Designing a minibinder for a radical SAM protein

The surface this minibinder covers on its target, a radical SAM core domain-containing protein, takes in an N-terminal helix, several loops and a helix bearing both charged and aromatic side chains. All structures and binding effects here are computed, and none has been tested by experiment.

Target sequence: MEKWQSEYRDSIKTHAALEEFFEAQFPKVDFPLLIPRKFATHIKKAGLDSPLANQFLPQVSENDLGGESDPIGDHNQSPLAQIVHRYENRILFFPTQVCPVICRYCFRKNELGTNDELFKANFEKVLEYLKQHSEINEIIFSGGDPLILSDERIEFYLNEFKKIPHIKFIRFHTRTPIILPSRITENFCKIIENFKKDFLQINFIIHVNHSQEFNEENKVALSLLHAHCSNLLSQSVLLKGVNNSKQALLKLIDELIKLNIRPYYLHHPDKVKGGLHFMLTLEEGRNLYATLRNHLPGWALPQYIIDIPGGEGKVSAYNPETYNFSGHLINRKGTKVPYI

Starting binder: RNLYAEELQEEVGDNVTSAEYMLFSDGDNNYLEIQVLYRDEDGEQKIDSVMLKISDDEAEELDDAETDEEAEDAAKRIAESYGLPLDKIEVNYF

A model of the two together, with the target as the first chain:
């Protein structure tokens, strides 16, 4: 048992444990709760009304059941249980359904709680699919959070993918270095370093939405990861009551740049069931993004993107060519898609 | 019994080399994700997994274990009850 595995096991999982830990009352909500105790301590220091707390602690507005359980249509783009193949050149690969934390704005908080038919992997079919689809050059580890897997499992997957000659790029989508920084061990980093010779790049996309998420421990973990991977990038979600101000977004980007993390995507929020209170209008988001454009170097500015409902992928949220003036977006094929 | 647990057990047979168990709770339900390394009939190492919905009592037993050995033994017994005994190997629970 590694230290970070014990820390995951000891997470706050119940409403009663949450109220005991924070010595406060919280609304009862119908949605899941999972917070590692060290990260909960960080939230407590930031304050219960902080932008940090707003991402992870239950709010009464979550009982507003508007929105969708699968707002981006991932199930429509899945040829196999463990993959999504929406874009020609790449797949999302789901080696695990487990996350180190449940975010209040994440559509994942809906999927696991309602389906009695559970998940069975079939990794051999994933390998067969990749061998039959030479147009795929990138594997995106996603899921749950792929860094909840042990070093042995991550090493095994990388060994298998390196045997497929058209796979050139490995990407990890993860929040674990922020939430559970003890996961970033010397052995993990050695594994990543050793596989850099087998791929053109091994990149990590860190999900982080507010500068308050950073602390001394996760800054050290991120610096160690940066020293051993190919590139460290970020993705963020624009969230009302968290980072919907010029000052919050600029401060987040400053902290990212100090850590050698390149801002990659700023996502307009998805219309997720129980998460509608995080929504901004597209016009509000565009006004904020325009402000960022005026205050940042071009290389520090993330792309502002929106997922088109129904599984049609991501488009620019800031480009008139992708925003229809009558309540539509223009998808990657130039077709109008409804968006309210 | 669980069809996916039984399917995984049929796939791996007696050739399991490593198993890892992860408890995941979403507030309403508890799950046990089981990650398995095994060897096929040609001796090649393979990987696969299943996520099982488990009872509140089973999740509480796992959470209340005082030692790593107690947690691992509980995880193996719980998985066996769903059709995935994996009793010939060392396991890691976290």
């Amino acid at each position: 048992m590694e230290k970070w595995q014990s820390e995951y096991r000891d997470s706050i999982k119940t409403h009663a444990a949450l109220e005991e830990f924070f010595e406060a009352q919280f609304p009862k909500v119908d949605f899941p709760l999972l917070i590692p105790r060290k990260f909960a301590t960080h939230i407590k220091k930031a304050g219960l009304d902080s932008p940090l707390a707003n991402q992870f602690l239950p709010q009464v507005s979550e009982n507003d059941l508007g929105g969708e359980s699968d707002p981006i249509g991932d199930h429509n783009q899945s040829p196999l249980a463990q993959i999504v193949h929406r874009y020609e050149n790449r797949i999302l690969f789901f080696p695990t359904q487990v996350c180190p934390v449940i975010c209040r704005y994440c559509f994942r908080k809906n999927e696991l709680g309602t389906n009695d038919e559970l998940f069975k992997a079939n990794f051999e079919k994933v390998l067969e699919y990749l061998k039959q689809h030479s147009e795929i050059n990138e594997i995106i580890f996603s899921g749950g959070d792929p860094l909840i897997l042990s070093d042995e499992r991550i090493e095994f997957y990388l060994n298998e993918f390196k045997k497929i000659p058209h796979i050139k790029f490995i990407r990890f989508h993860t929040r674990t270095p922020i939430i559970l920084p003890s996961r970033i061990t010397e052995n993990f980093c050695k594994i990543i370093e050793n596989f850099k010779k087998d791929f053109l790049q091994i990149n990590f996309i860190i999900h982080v939405n507010h500068s308050q998420e950073f602390n001394e421990e996760n800054k050290v973990a991120l610096s160690l990861l940066h020293a051993h991977c190919s590139n460290l990038l970020s993705q963020s979600v624009l969230l009302k009551g968290v980072n919907n101000s010029k000052q919050a977004l600029l401060k987040l980007i400053d902290e990212l740049i100090k850590l050698n993390i390149r801002p990659y995507y700023l996502h307009h929020p998805d219309k997720v069931k129980g998460g509608l209170h995080f929504m901004l209008t597209l016009e509000e988001g565009r006004n904020l993004y325009a402000t960022l454009r005026n205050h940042l170097p071009g290389w520090a500015l993330p792309q502002y993107i929106i997922d088109i409902p129904g599984g049609e992928g991501k488009v620019s949220a800031y480009n008139p060519e992708t925003y229809n003036f009558s309540g539509h977006l223009i998808n990657r094929k130039g077709t109008k898609v409804p968006y309210i | 019994r669980n069809l996916y647990a039984e399917e995984l057990q049929e796939e791996v047979g007696d050739n399991v080399t490593s198993a890892e168990y992860m408890l995941f709770s979403d507030g309403d339900n508890n799950y046990l994700e089981i990650q398995v390394l095994y060897r096929d009939e040609d001796g090649e190492q393979k990987i696969d997994s299943v996520m099982l919905k488990i009872s509140d009592d089973e999740a509480e037993e796992l959470d209340d274990a005082e030692t790593d050995e107690e947690a691992e033994d509980a995880a193996k017994r719980i998985a066996e009850s769903y059709g995935l005994p994996l009793d010939k190997i060392e396991v890691n629970y976290f």

Each variant is built on and compared with the reference, the best design so far, beginning with the starting binder. All substitutions are in the binder.

How do F24K and I47E look for binding? Binder Phe24 rests against target Leu34, Val98, Ile102 and Leu112, and Ile47 against target Phe123, Arg153, Phe156 and Tyr157.

Result: Poor; predicted binding deteriorates sharply. Each new side chain makes a hydrogen bond, but Lys24 loses Leu34 and Ile102, and Glu47 loses Phe123 and Arg153. Placing charge in these largely hydrophobic patches is probably costly, though either substitution could dominate.

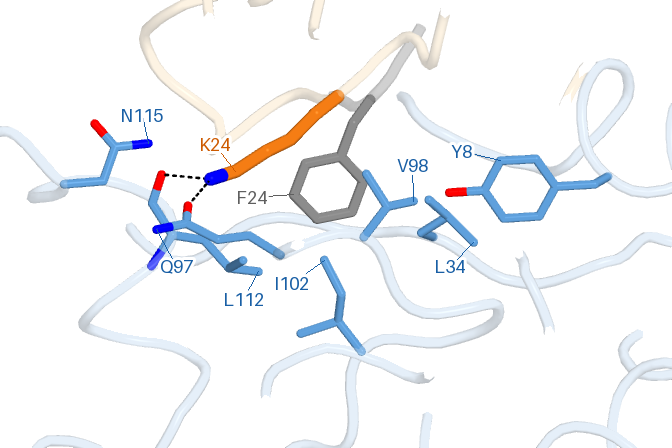
F24K near target Val98 and Leu112, with the old side chain gray, the new one orange and target residues blue. The close-ups each come from a single predicted structure, whose polar contacts are dashed; the discussion ignores those that don't recur across predictions.

What do E20H and E33N do to binding? Binder Glu20 forms a salt bridge with target Arg153 and a hydrogen bond with Ser150, while binder Glu33 hydrogen-bonds to target Thr96 and the Gln97 backbone.

Result: They greatly impair modelled binding. His20 hydrogen-bonds to Arg153 without the salt bridge, Asn33 finds no lasting partner, and the binder shifts. The two acids may help hold it in position.

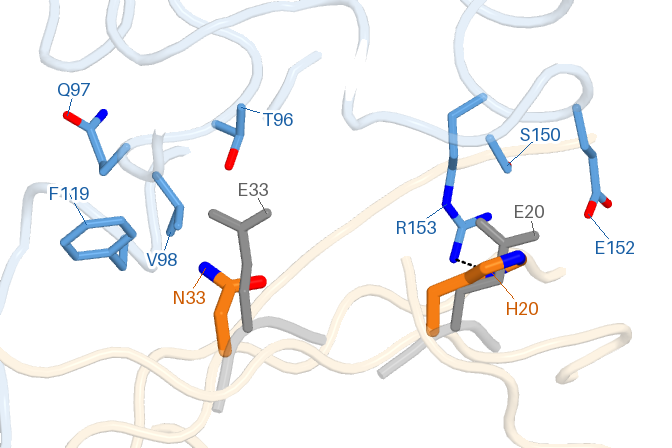
E20H and E33N with target Thr96, Gln97, Ser150 and Arg153.

What's the likely effect of L37W and D68A? Binder Leu37 lies against target Glu152, Arg153 and Phe156, while Asp68, in the binder's third helix, touches target Met1 and pairs with Arg9.

Result: A large loss in binding is expected. Trp37 keeps the same neighbors, but Ala68 loses both partners and binder Glu20 loses its salt bridge. Missing charge pairs, tryptophan's bulk or both could be responsible.

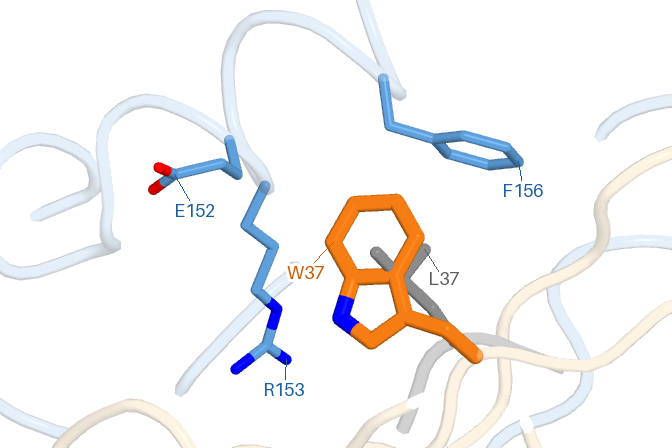
L37W beside target Glu152, Arg153 and Phe156.

Are E20D and M51I predicted to make the binder bind better? Binder Glu20 pairs with target Arg153 but sits near the like-charged Glu152. Met51, on the binder's third strand, touches target Gln97 and shares a backbone hydrogen bond with Phe119.

Result: Yes, predicted binding goes up, and both substitutions enter the reference. Asp20 keeps its bonds to target Ser150 and Arg153 without approaching Glu152 so closely, while Ile51 adds packing against target Leu112 and Phe119. Reduced repulsion and extra hydrophobic contact may both contribute.

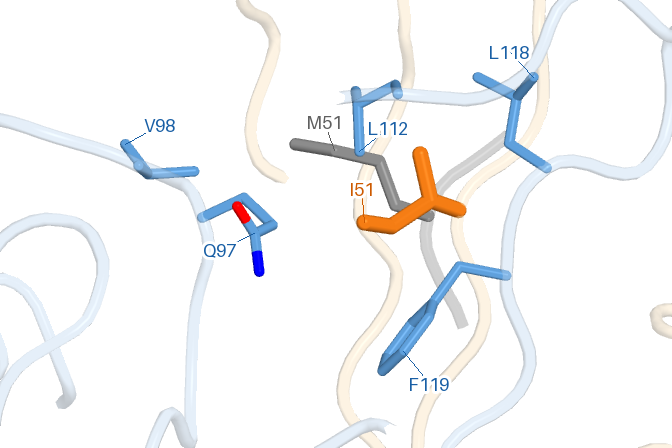
M51I among target Gln97, Leu112 and Phe119.

How do D63E and F94L look? Binder Asp63 forms a salt bridge with target Lys13, and the binder's C-terminal Phe94 leans on target Trp4 and Gln5.

Result: Poor; computed binding weakens. Glu63 preserves the salt bridge, whereas Leu94 only grazes target Arg9, making the missing ring the likelier cause.

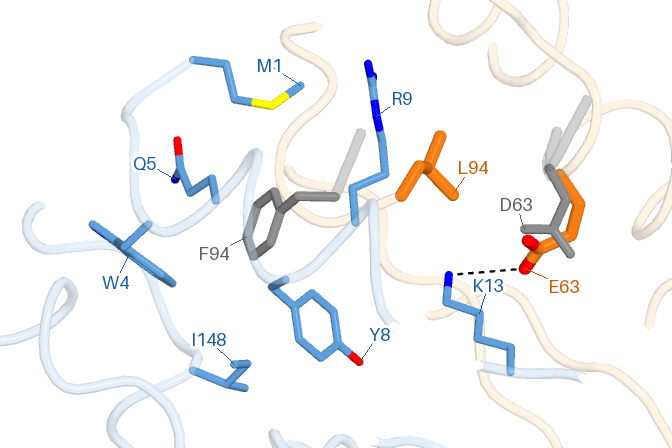
F94L and D63E with target Trp4, Gln5, Arg9 and Lys13.

What do M22L and I51V do to binding? Binder Met22 touches target Val98, and Ile51 contacts target Gln97, Leu112 and Phe119.

Result: They leave predicted binding essentially unchanged, so the reference stays. Leu22 adds target Ile148, while the smaller Val51 retains only Phe119, backbone bond included. The gain and loss may cancel.

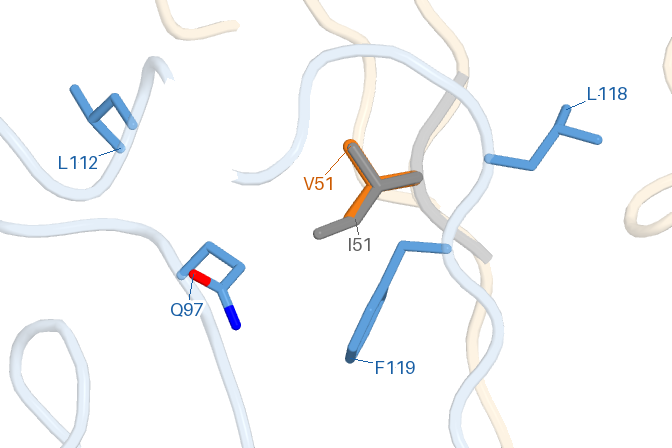
I51V with target Gln97, Leu112 and Phe119.

What's the likely effect of Q45Y and F94Q? Binder Gln45 sits against target Phe156, and Phe94 against target Trp4 and Gln5.

Result: A large loss in binding is predicted. Both positions keep their partners and Gln94 even adds target Tyr8, so the local contacts do not explain the drop. A polar amide may replace the ring poorly, and some packing on target Val98 and Arg153 disappears elsewhere.

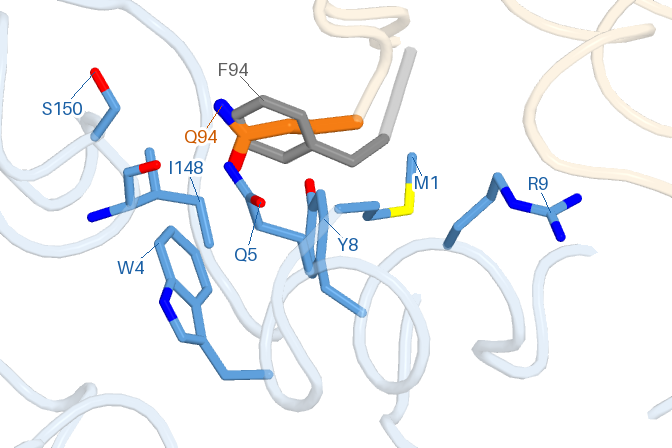
F94Q beside target Trp4, Gln5 and Tyr8.

Do E72W and F94N improve predicted binding? Glu72, in the binder's third helix, only brushes target Met1, while binder Phe94 meets target Trp4 and Gln5.

Result: No, the variant is predicted to bind far worse. Neither new residue holds a steady contact. Since position 72 offers little contact to begin with, losing the terminal ring probably matters more.

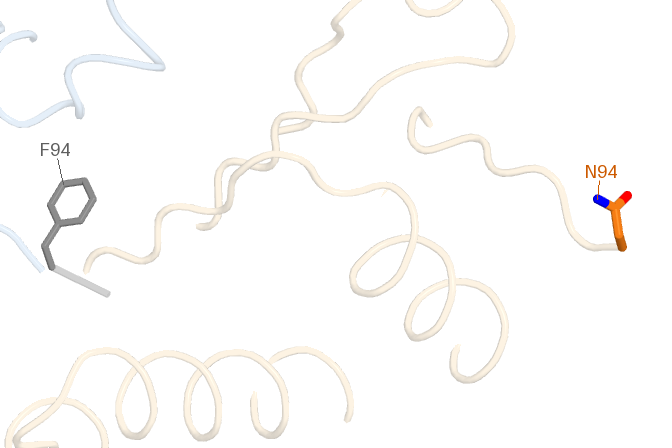
F94N, with the old binder laid onto the new pose and no target residue close enough to draw.

How do D26E and F94Y look for binding? Asp26, at the end of the binder's first strand, skims target Asp30, Pro32 and Asn110. Binder Phe94 again starts against target Trp4 and Gln5.

Result: Unremarkable, with modelled binding about level and the reference retained. Glu26 settles against Asn110, and Tyr94 keeps the ring's contacts while hydrogen-bonding to the target Ile148 backbone. Tyrosine appears tolerated, though the extra bond brings no evident gain.

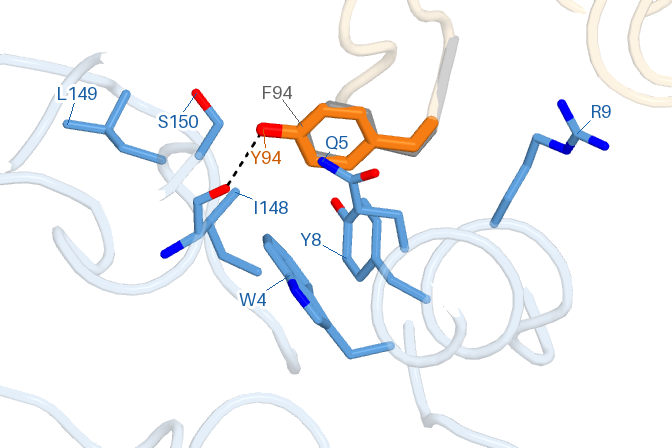
F94Y with target Trp4, Gln5 and Ile148.

What do L8Q and S18N do to binding? Leu8, in the binder's first helix, lies against target Lys120, and binder Ser18 hydrogen-bonds to target Glu152 and Arg153.

Result: They impair predicted binding. Asn18 keeps Arg153 but drops Glu152. Gln8 hardly reaches Lys120, and its helix neighbors Tyr4 and Glu7 also lose contacts, suggesting that the helix sits less snugly.

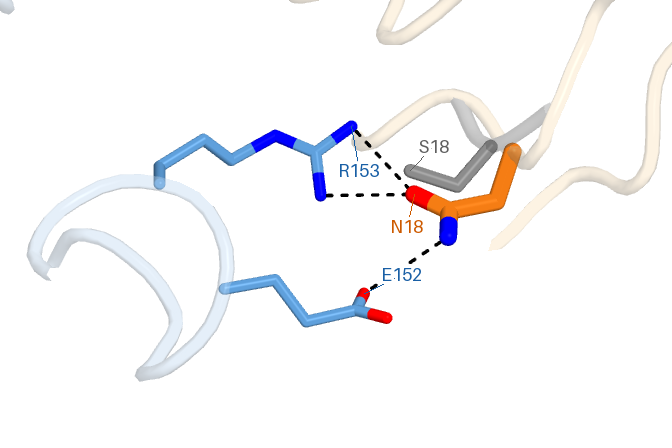
S18N beside target Glu152 and Arg153.

What's the likely effect of D26R with F94Y? Binder Asp26 makes only glancing contact with the target's loops, and Phe94 rests on target Trp4 and Gln5.

Result: A gain in binding is expected, and both substitutions join the reference. Arg26 hydrogen-bonds to target Gln97 and the Arg108 backbone and lies along Asn110, Glu111 and Leu112, despite Arg108's nearby positive charge. Binder Gly27 gains a backbone bond to target Lys109, while Tyr94 adds target Tyr8 and the Ile148 backbone bond. This variant differs from the neutral D26E and F94Y pair only at position 26, so arginine's reach and hydrogen bonding probably make the difference, at least alongside Tyr94.

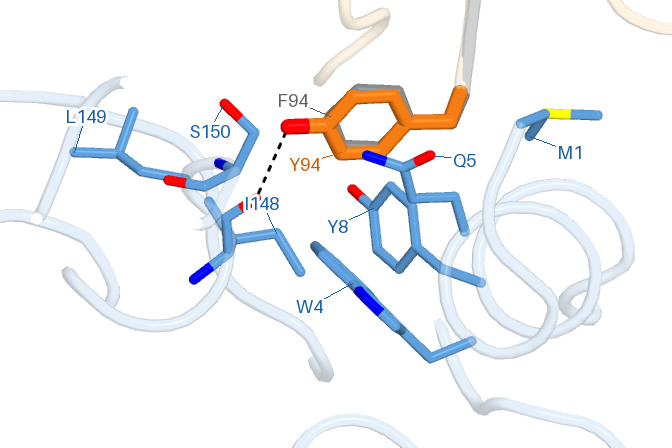
F94Y among target Trp4, Gln5, Tyr8 and Ile148.

Do L37F and I47L strengthen modelled binding? Binder Leu37 and Ile47 both touch target Arg153 and Phe156, with Ile47 also reaching target Phe123 and Tyr157.

Result: No, computed binding stays about the same, and neither is kept. Phe37 retains its neighbors, Leu47 loses Phe123, and binder Ser18 and Asp20 shed some hydrogen bonds. Preserving hydrophobic cover on this target helix may be enough.

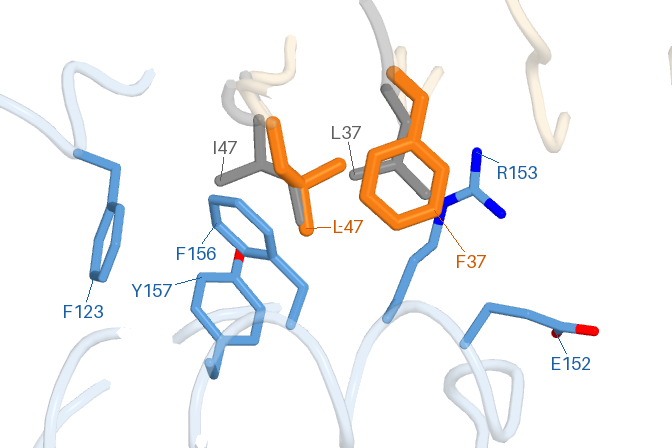
I47L and L37F with target Phe123, Arg153, Phe156 and Tyr157.

How does I47L look with N92T? Binder Ile47 faces target Phe123, Arg153, Phe156 and Tyr157, while binder Asn92 hydrogen-bonds to target Gln5.

Result: Unremarkable, with no real change predicted and the reference intact. Leu47 again loses Phe123, and Thr92 trades its bond for contact with target Met1. Neither lost interaction seems essential.

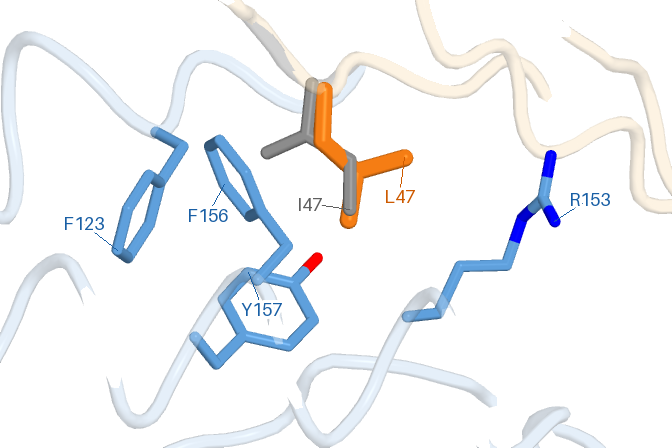
I47L beside target Phe123, Arg153, Phe156 and Tyr157.

What do S25Q and L37F do to binding? Binder Ser25 touches target Pro32, and Leu37 covers target Glu152, Arg153 and Phe156.

Result: They leave expected binding much the same and are not carried forward. Both positions keep their partners, which may explain the tolerance, although binder Ser18 again loses some hydrogen bonding.

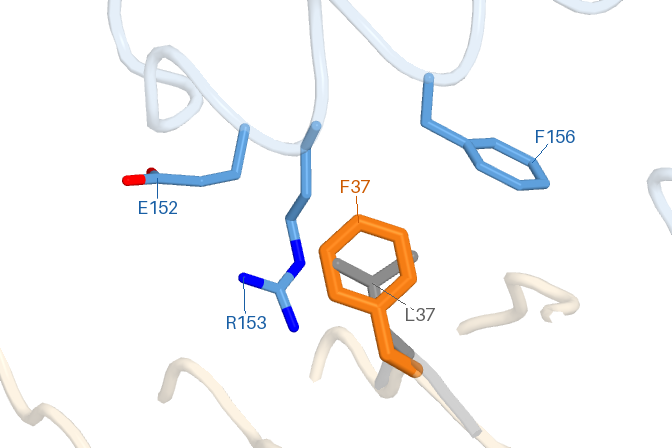
L37F against target Glu152, Arg153 and Phe156.

What's the likely effect of F24N with L37F? Binder Phe24 now contacts target Gln97, Val98 and Leu112, and Leu37 still meets target Glu152, Arg153 and Phe156.

Result: No real change is predicted, so the reference holds. Phe37 keeps those neighbors. Asn24 loses Leu112 but retains Val98 and hydrogen-bonds to the Gln97 backbone. The ring at 24 seems dispensable here, perhaps because binder Arg26 also covers Leu112.

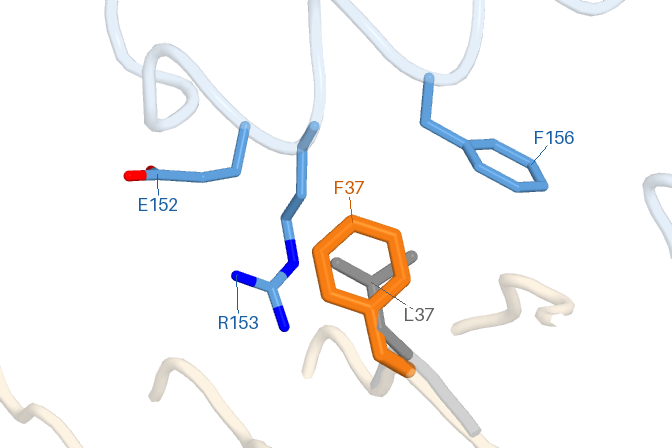
L37F with target Glu152, Arg153 and Phe156.

Are Q35Y and S49M predicted to make the binder bind better? Gln35, on its second strand, hydrogen-bonds to the target Pro95 backbone and contacts Leu149 and Arg153. Binder Ser49 pairs backbone to backbone with target Ala121.

Result: No, modelled binding is far worse. Met49 keeps its backbone bond and adds packing. Tyr35 gains target Thr96 but loses Arg153, and binder Ser18 loses its bonds to target Glu152 and Arg153. The added bulk may unsettle the fit against that helix.

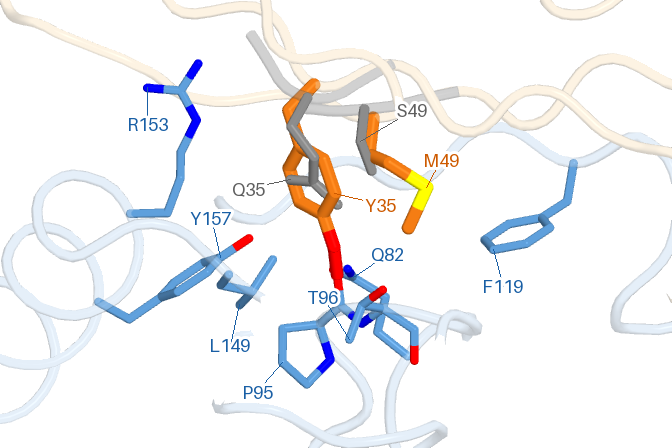
Q35Y and S49M with target Pro95, Thr96, Phe119, Leu149 and Arg153.

The best design overall carries E20D, D26R, M51I and F94Y. It is predicted to bind better than the starting binder, with a confidently modelled interface.

Final binder: RNLYAEELQEEVGDNVTSADYMLFSRGDNNYLEIQVLYRDEDGEQKIDSVILKISDDEAEELDDAETDEEAEDAAKRIAESYGLPLDKIEVNYY

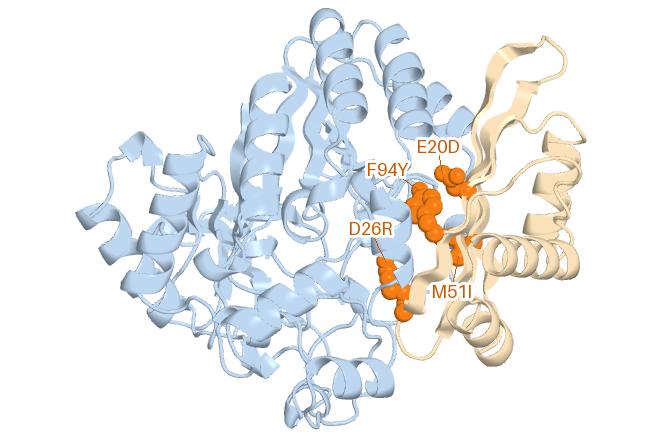
The final complex, with the target pale blue, the binder pale orange and side chains that differ from the start as orange spheres.

The predictions favor a binder whose strands carry the interface with both polar and hydrophobic side chains. On the polar side, that means a short acid at 20 for target Arg153, supported by binder Ser18 and Gln35, glutamate at 33 for target Thr96, and arginine at 26 reaching into the target's loops. Hydrophobic residues suit binder positions 37 (leucine or phenylalanine), 47 (isoleucine or leucine) and 51 (isoleucine), with the backbone at 49 and 51 bonded to target Ala121 and Phe119. Outside the strands, the models favor binder Leu8, Asp68 and an aromatic ring at 94 against target Trp4.

Because substitutions come in pairs, individual blame is uncertain. Still, the predictions argue against adding charge to the hydrophobic patches at binder positions 24 and 47, removing the acids at 20, 33 and 68, enlarging 35 and 49 together, putting tryptophan at 37, or giving up the ring at 94.